Substitutions in a nanobody designed against phosphocarrier protein HPr

The target is phosphocarrier protein HPr from the Terrabacteria group: MYTEKIVIKNKTGLHARPASELVELSSKFQSEIILMVEDDDEVNAKSIISVLSGGIMPDTEVLLQVEGTDEKEAGAALSEFLHNLPD

The starting nanobody, numbered sequentially rather than by an antibody scheme, is: QLQLVETGGGLVKPGGSLRLSCVVSGFTDDGYYMAWVRQAPGKELEWVSSIKSKDGKTYYEDSVKGRFTISTDNAKNTLYLQMSSLKPEDTAVYYCAREGRRGRASEYWGQGTQVTVSS

A model of the two together, with the target as the first chain:
């Protein structure tokens, strides 16, 4: 399983456009992709409903969890995307 | 098989109220969030509100805060959207949606119900 803690640093967080881009990227991979926001809150990175509902604001720390046959590739792609979110 | 069916749409004057219902039938395990999403004529889908089934926490898009209330009745497997102080810009097809399995690309959507706010 690929895991990484990432702090969301863009000015707007995972709002409509970054959220749509995250879901589109995540959906290219076979791995299951989850952002843990708090112990109880899982955000499904392949679901626009989940991402928008998760309320991921600027300066939120998320735990990226990627598990599957392509988890290394997916984890690297998602890490790069989340570290370089546009405003 | 999971099915979502929306009802309660209609024509209402500005300032009026409607309550939308979404009856969920079939297999209902797995989902974490349920949501209302709308699409106005010629526009993209817009997320309106969500509720987290585990703890009942609610979330709203800024333009509907204070006017719309999302709720559930688990005994009836029904999601509600109580809309008040309706404005012409709330005119749209309203869809009920449910988050699918953890970490996967499957979501469940209803057919939509039309809400028209006009003088």
């Amino acid at each position: 399983m690929y895991t990484e803690k990432i702090v969301i640093k863009n000015k707007t967080g995972l709002h409509a456009r970054p959220a749509s881009e995250l879901v589109e990227l995540s959906s290219k991979f076979q791995s299951e992709i989850i952002l843990m926001v708090e112990d109880d809150d899982e955000v499904n990175a392949k679901s626009i409903i989940s991402v928008l509902s998760g309320g991921i604001m600027p300066d939120t720390e998320v735990l990226l969890q990627v598990e599957g046959t392509d988890e290394k590739e997916a984890g690297a792609a998602l890490s790069e995307f989340l570290h370089n979110l546009p405003d | 098989q999971l099915q979502l069916v929306e009802t309660g749409g209609g024509l209402v004057k500005p300032g009026g109220s409607l309550r939308l219902s979404c009856v969920v039938s079939g297999f209902t395990d797995d989902g974490y969030y349920m949501a209302w999403v709308r699409q106005a004529p010629g526009k993209e889908l817009e997320w309106v509100s969500s509720i987290k089934s585990k703890d009942g926490k609610t979330y709203y898009e800024d333009s509907v805060k204070g006017r719309f209330t999302i709720s559930t009745d688990n005994a009836k497997n029904t999601l509600y959207l109580q809309m008040s102080s309706l404005k012409p810009e709330d005119t749209a097809v309203y869809y009920c949606a449910r988050e699918g399995r953890r970490g996967r690309a499957s979501e469940y959507w209803g057919q939509g119900t039309q809400v028209t706010v006009s003088s």

All structures and effects described here are unverified predictions, computed rather than measured.

If the binder takes on p.Ser50Ile and p.Ala97Ile, its engagement with the target will likely be severely impaired. In the starting design, which is the initial template, binder Ser50 in CDR2 hydrogen-bonds to target Ser53, and Ala97 in CDR3 rests against target Ile49. The variant cannot be placed reliably, so its contacts offer no explanation.

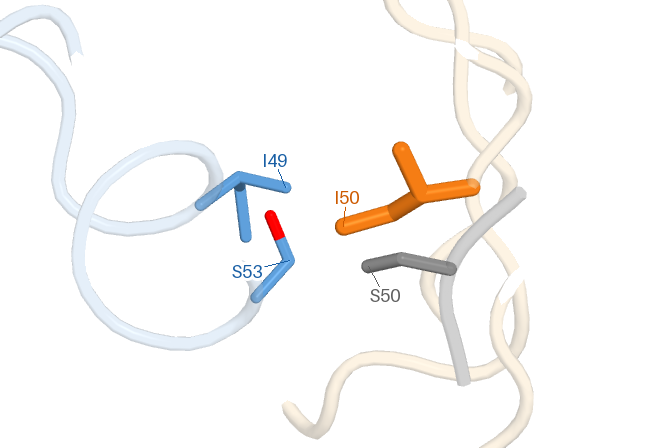
Binder p.Ser50Ile beside target Ile49 and Ser53, with the old side chain gray, the new one orange and target residues blue. Here and below, any dashes link polar atoms that lie close in one sampled model; only those that persist from model to model count as bonds in the text.

Predicted binding, given p.Ser50Ile and p.Glu107Thr, drops sharply. The template's Glu107, in CDR3, hydrogen-bonds to target Ser47 and the backbone of Ile48 and Ile49. Threonine may be a poor stand-in for that carboxylate, but the variant's position is uncertain and the binder's Ser50 hydroxyl is also gone.

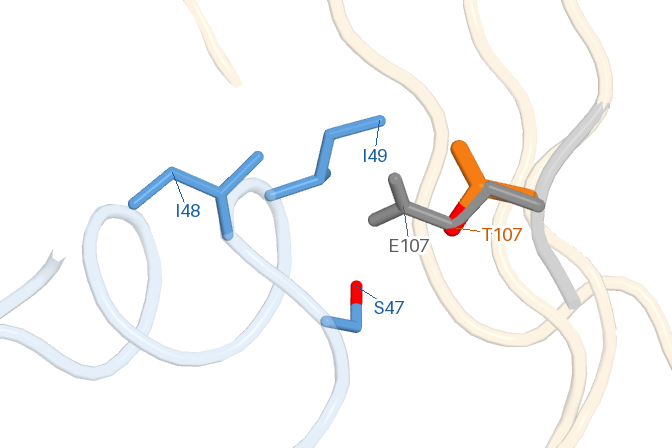
Binder p.Glu107Thr, overlaid on the template's pose, with target Ser47, Ile48 and Ile49.

The p.Tyr33Met and p.Arg102Gly substitutions reduce predicted affinity. In CDR1, Tyr33 lies against target Ser50 and Ser53, whereas methionine only grazes the surface. In CDR3, glycine gives up the arginine's salt bridge to target Glu42, hydrogen bond to Gln65 and packing against Ile34. Neighboring backbone bonds to target Asn44 also disappear, suggesting a loosened loop.

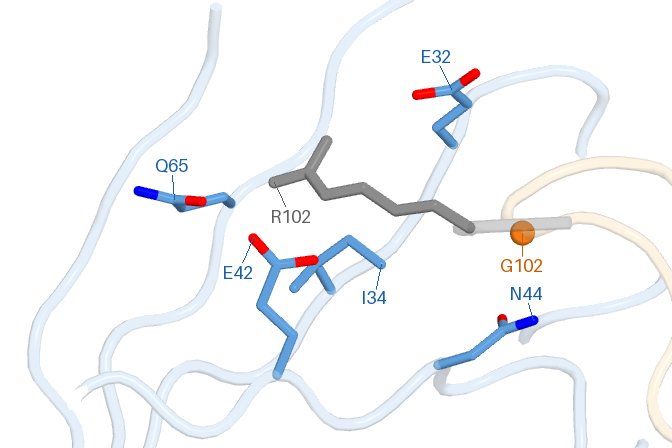
Binder p.Arg102Gly with target Ile34, Glu42, Asn44 and Gln65.

If CDR3 takes on p.Arg98Lys and p.Glu107Arg, engagement will likely be impaired. Binder Arg98 only brushes target Ile49, while Glu107 bonds to the target backbone there. Reversing that acid's charge plausibly removes a partner for the backbone amides, although no dependable pose confirms this.

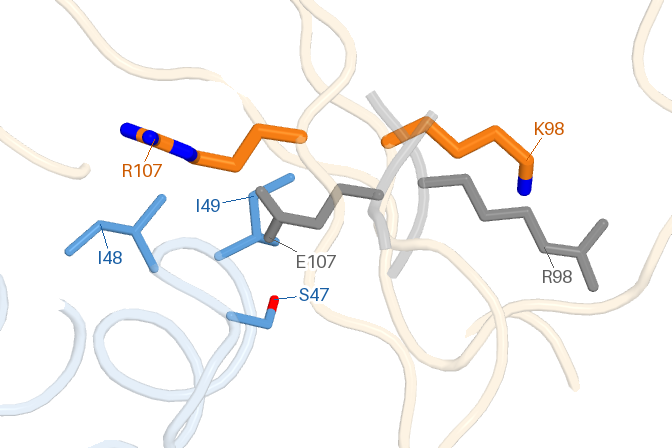
Binder p.Glu107Arg and p.Arg98Lys with target Ser47, Ile48 and Ile49.

Modelled binding, given p.Ser50Asp and p.Glu107Asp, drops. Both aspartates keep their predecessors' contacts, but CDR3 loses packing against target Ile34 and Lys46. A charge beside target Ser53 may be costly to bury, though the contacts do not show which substitution is responsible.

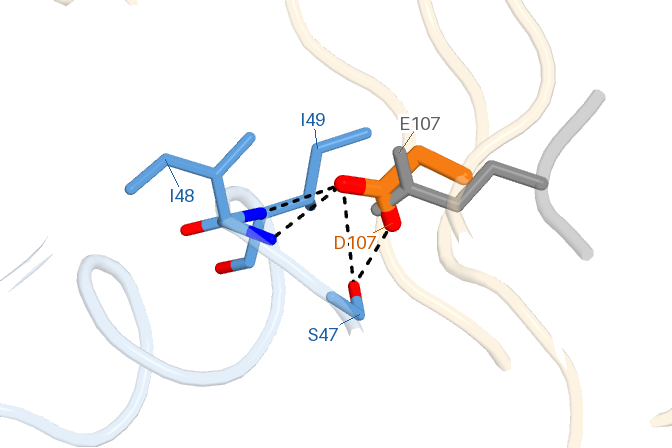
Binder p.Glu107Asp with target Ser47, Ile48 and Ile49.

The CDR2 substitutions p.Lys54Ser and p.Asp55His enhance predicted affinity, and this variant becomes the template. Binder position 54 loses only a marginal contact with target Asp40. Binder Asp55 has no stable partner, but histidine packs against and hydrogen-bonds to target Asp41, which loses its salt bridge to binder Lys52. Removing a negative charge near this acidic patch probably helps, as may new CDR3 backbone bonds to target Asn44, Lys46 and Ser47.

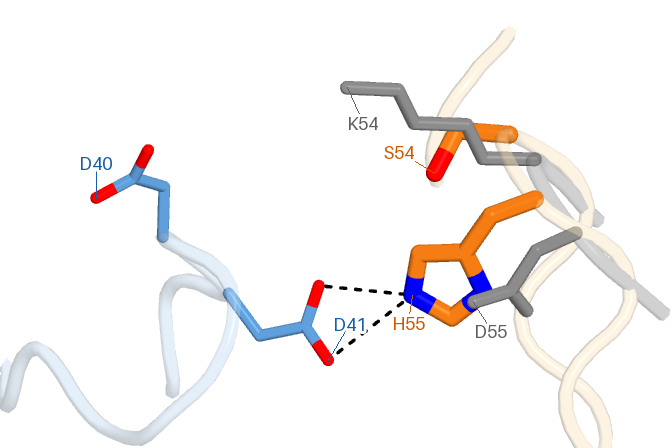
Binder p.Asp55His and p.Lys54Ser with target Asp40 and Asp41.

If this template takes on p.Tyr33Ile and p.Arg102Tyr, engagement will likely be impaired. Packing by binder residue 33 moves from target Ser53 to Ile49 and Ser50. The template's Arg102 forms salt bridges with target Glu32 and Glu42, whereas tyrosine finds no lasting contact, suggesting that these acids favor a cation.

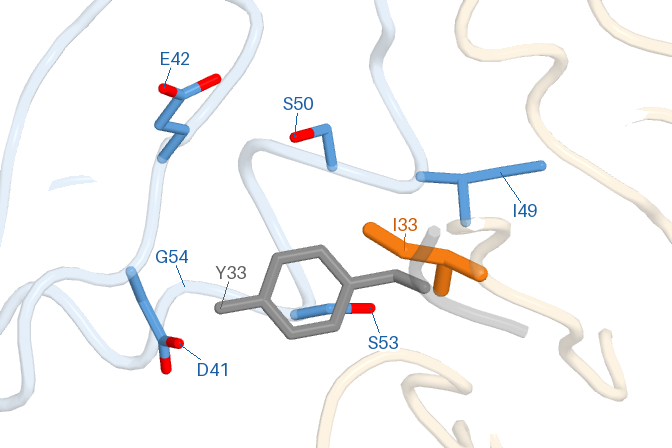
Binder p.Tyr33Ile with target Ile49, Ser50 and Ser53.

Computed binding, given p.Tyr33Asp and p.Arg98Asn, falls steeply. Neither new residue holds a contact with the target. Target Ser53 loses both the tyrosine ring and its hydrogen bond to binder Ser50, so the ring may also steady its neighbors.

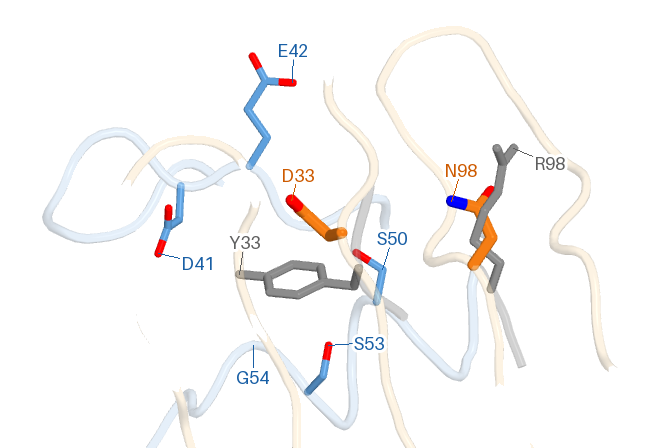
Binder p.Tyr33Asp and p.Arg98Asn with target Ser50, Ser53 and Gly54.

The p.Ser50Asn and p.Arg104Trp substitutions reduce expected affinity. Asparagine still touches target Ser53 but lacks serine's hydrogen bond, while tryptophan in CDR3 keeps the backbone bond to target Asn44. The lost bond is a plausible cause, although a cost from tryptophan's bulk cannot be excluded.

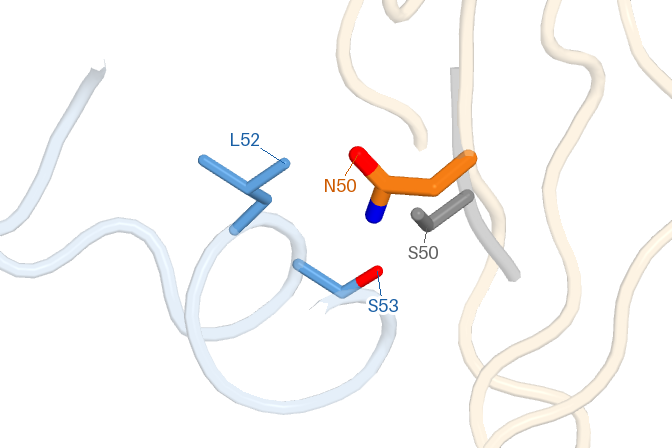
Binder p.Ser50Asn with target Leu52 and Ser53.

If the binder takes on p.Tyr59Arg and p.Arg98Trp, engagement is predicted to weaken. In CDR2, Arg59 trades tyrosine's hydrogen bond to target Asp41 for bonds to the target backbone at Ser53 and Gly54. Binder Trp98 has no consistent partner, and nearby CDR3 backbone bonds to target Asn44 and Ser47 are lost, which may outweigh the gains.

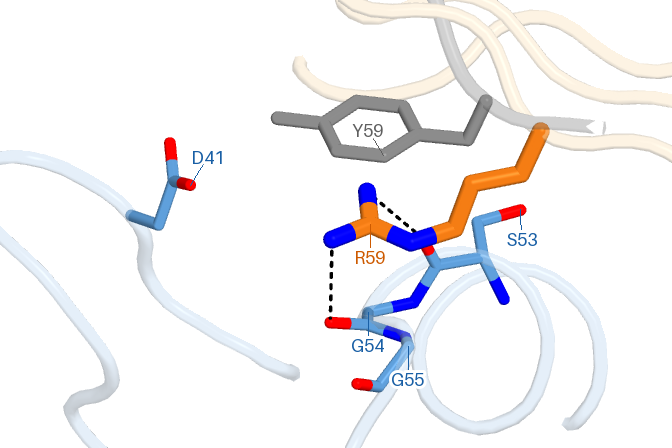
Binder p.Tyr59Arg with target Asp41, Ser53, Gly54 and Gly55.

Predicted binding, given p.Lys52Arg and p.Glu107Asp, rises, and both are carried forward. In CDR2, Lys52 scarcely reaches the target, whereas arginine forms a salt bridge with target Asp41 and a hydrogen bond to the Glu42 backbone. Binder Asp107 keeps the glutamate's contacts and adds a bond to the backbone of target Ile49. Since p.Glu107Asp also occurs in an earlier, unfavorable pair, arginine seems the likelier contributor, but neither is tested alone.

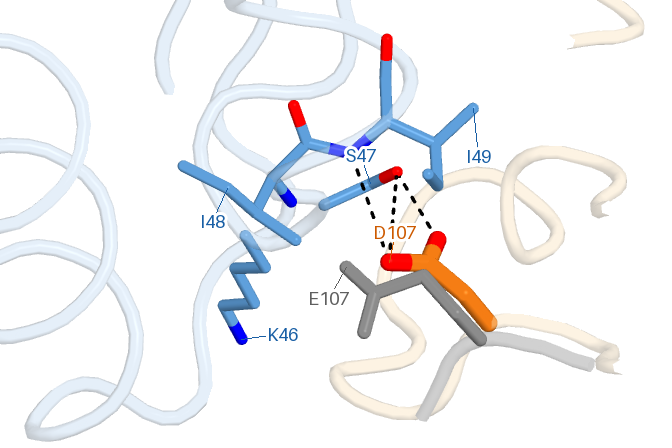
Binder p.Glu107Asp with target Lys46, Ser47, Ile48 and Ile49.

The p.Arg52Tyr and p.Ala97Phe substitutions greatly reduce modelled affinity. Tyrosine retains the bond to the target's Glu42 backbone but cannot form the salt bridge with Asp41. Phenylalanine, like alanine, meets target Ile49, but binder Glu99 no longer does, which may reflect crowding by the larger ring.

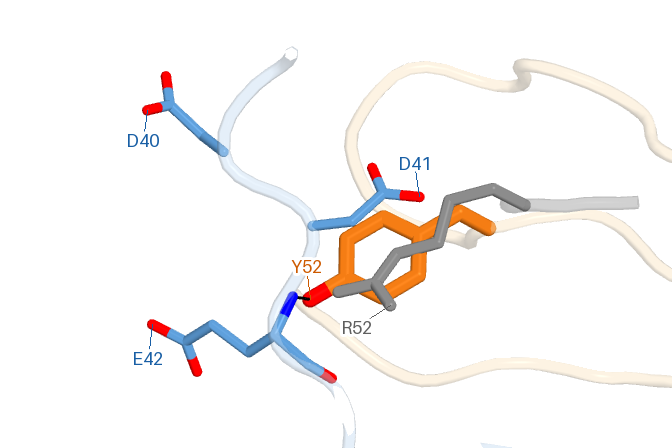
Binder p.Arg52Tyr with target Asp40, Asp41 and Glu42.

If the binder takes on p.Tyr33Gln and p.Arg102His, engagement will likely be strongly impaired. Glutamine hydrogen-bonds to target Ser53 instead of covering Ser53 and Gly54, and binder Ser50 loses its hold there. Histidine stays against target Ile34 but replaces the salt bridges with a hydrogen bond to Glu42. Polar contacts apparently do not make up for the lost ring and charge.

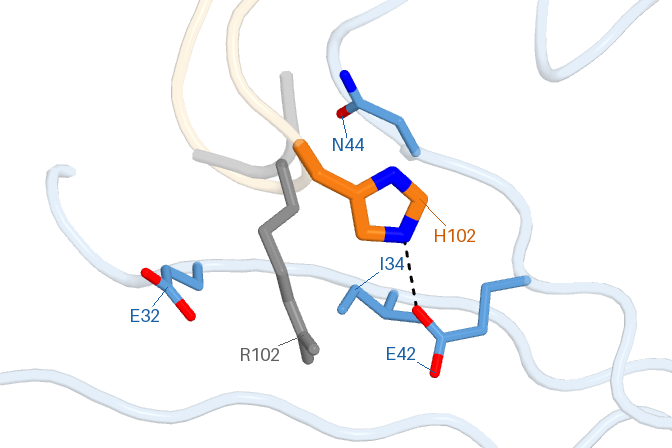
Binder p.Arg102His with target Glu32, Ile34 and Glu42.

Expected binding, given p.Tyr33His and p.Arg52Tyr, drops. The smaller histidine ring reaches target Ser53 but not Gly54. Binder Tyr52 only skims target Asp41 and Glu42, and binder His55 loses its packing against Asp41, consistent with arginine helping to secure CDR2 on the acidic patch.

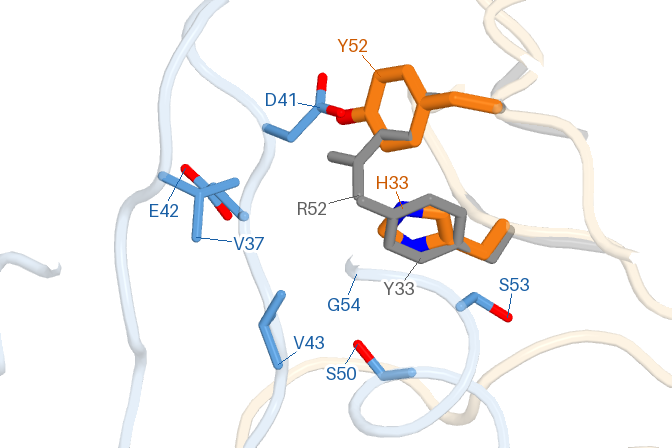
Binder p.Tyr33His and p.Arg52Tyr with target Asp41, Glu42, Ser53 and Gly54.

The CDR3 substitutions p.Glu99Asp and p.Arg104Ser enhance predicted affinity and enter the template. Aspartate keeps glutamate's packing against target Ile49 and hydrogen bond to target Ser50, and serine keeps the backbone bond to target Asn44. The only added contact is between framework Trp47 and target Ser53, so the gain is largely unexplained.

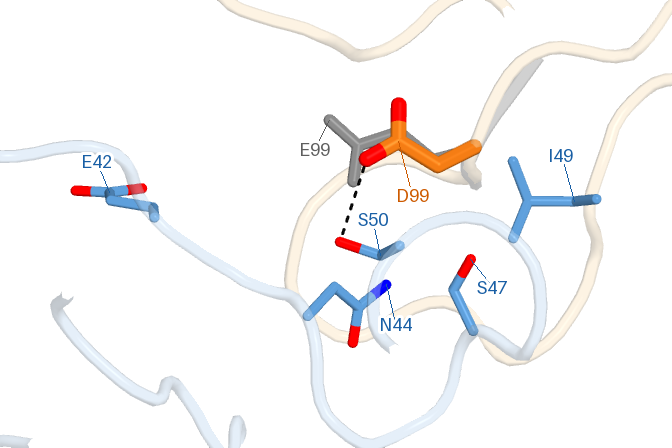
Binder p.Glu99Asp with target Asn44, Ser47, Ile49 and Ser50.

If CDR2 takes on p.His55Asp and p.Tyr59His, engagement will likely be greatly impaired. Binder position 59 remains peripheral, but the restored Asp55 forfeits histidine's contacts with target Asp41, perhaps through charge repulsion. Binder Arg52 also loses its bond to target Glu42, and CDR3 loses backbone bonds to target Asn44.

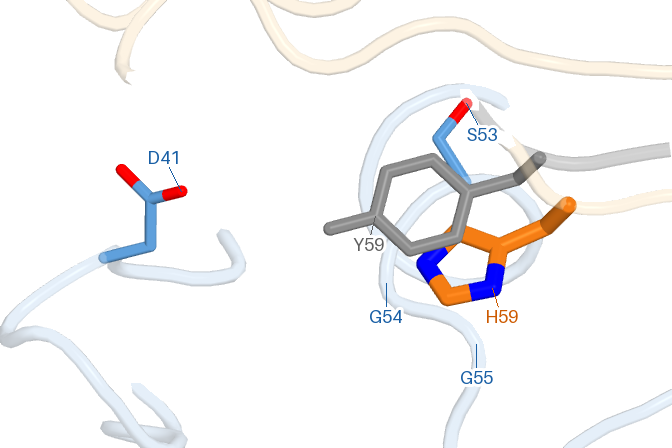
Binder p.Tyr59His with target Asp41, Ser53, Gly54 and Gly55.

Computed binding, given p.Gly100Ser and p.Arg101Lys, stays about level, and the template is retained. Both CDR3 positions still bond to target Asn44 through their backbones, which may explain the tolerance. Serine adds a hydrogen bond to that residue, while binder Trp47 loses its packing against target Ser53.

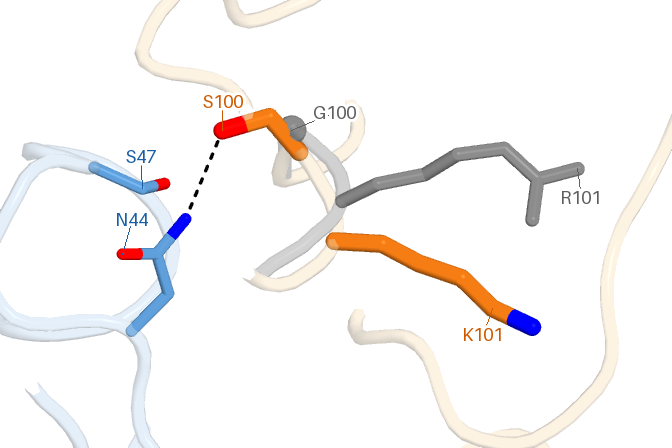
Binder p.Gly100Ser and p.Arg101Lys with target Asn44 and Ser47.

The best design carries p.Lys52Arg, p.Lys54Ser, p.Asp55His, p.Glu99Asp, p.Arg104Ser and p.Glu107Asp. Its interface is modelled with confidence, and its predicted binding is far better than that of the starting nanobody.

Its sequence is: QLQLVETGGGLVKPGGSLRLSCVVSGFTDDGYYMAWVRQAPGKELEWVSSIRSSHGKTYYEDSVKGRFTISTDNAKNTLYLQMSSLKPEDTAVYYCARDGRRGSASDYWGQGTQVTVSS

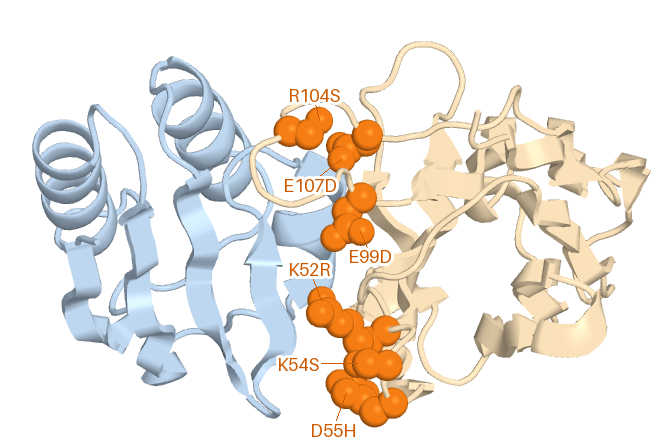
The final complex, with the target pale blue, the binder pale orange and side chains that differ from the start as orange spheres.

The predictions favor a binder that meets the target's acidic strands with cations and hydrogen-bond donors: Arg52 and His55 at target Asp41, Lys57 at target Glu38, and Arg102 between target Glu32 and Glu42. Along the target helix they favor binder Asp107 at Ser47 and the adjoining backbone, and binder Asp99 at target Ser50. Binder Tyr33, Trp47 and Ser50 surround target Ser53, while binder Ala97 and Trp109 cover target Ile49. Binder positions 100, 101 and 104 hold target Asn44 through the backbone and accept some side-chain variation.

Because the substitutions come in pairs, preferences at single positions remain inferences. With that caveat, the predictions argue against replacing binder Tyr33, Ser50 or Arg102, enlarging Ala97, placing tyrosine at 52 or aspartate at 55, and giving up the carboxylate at 107.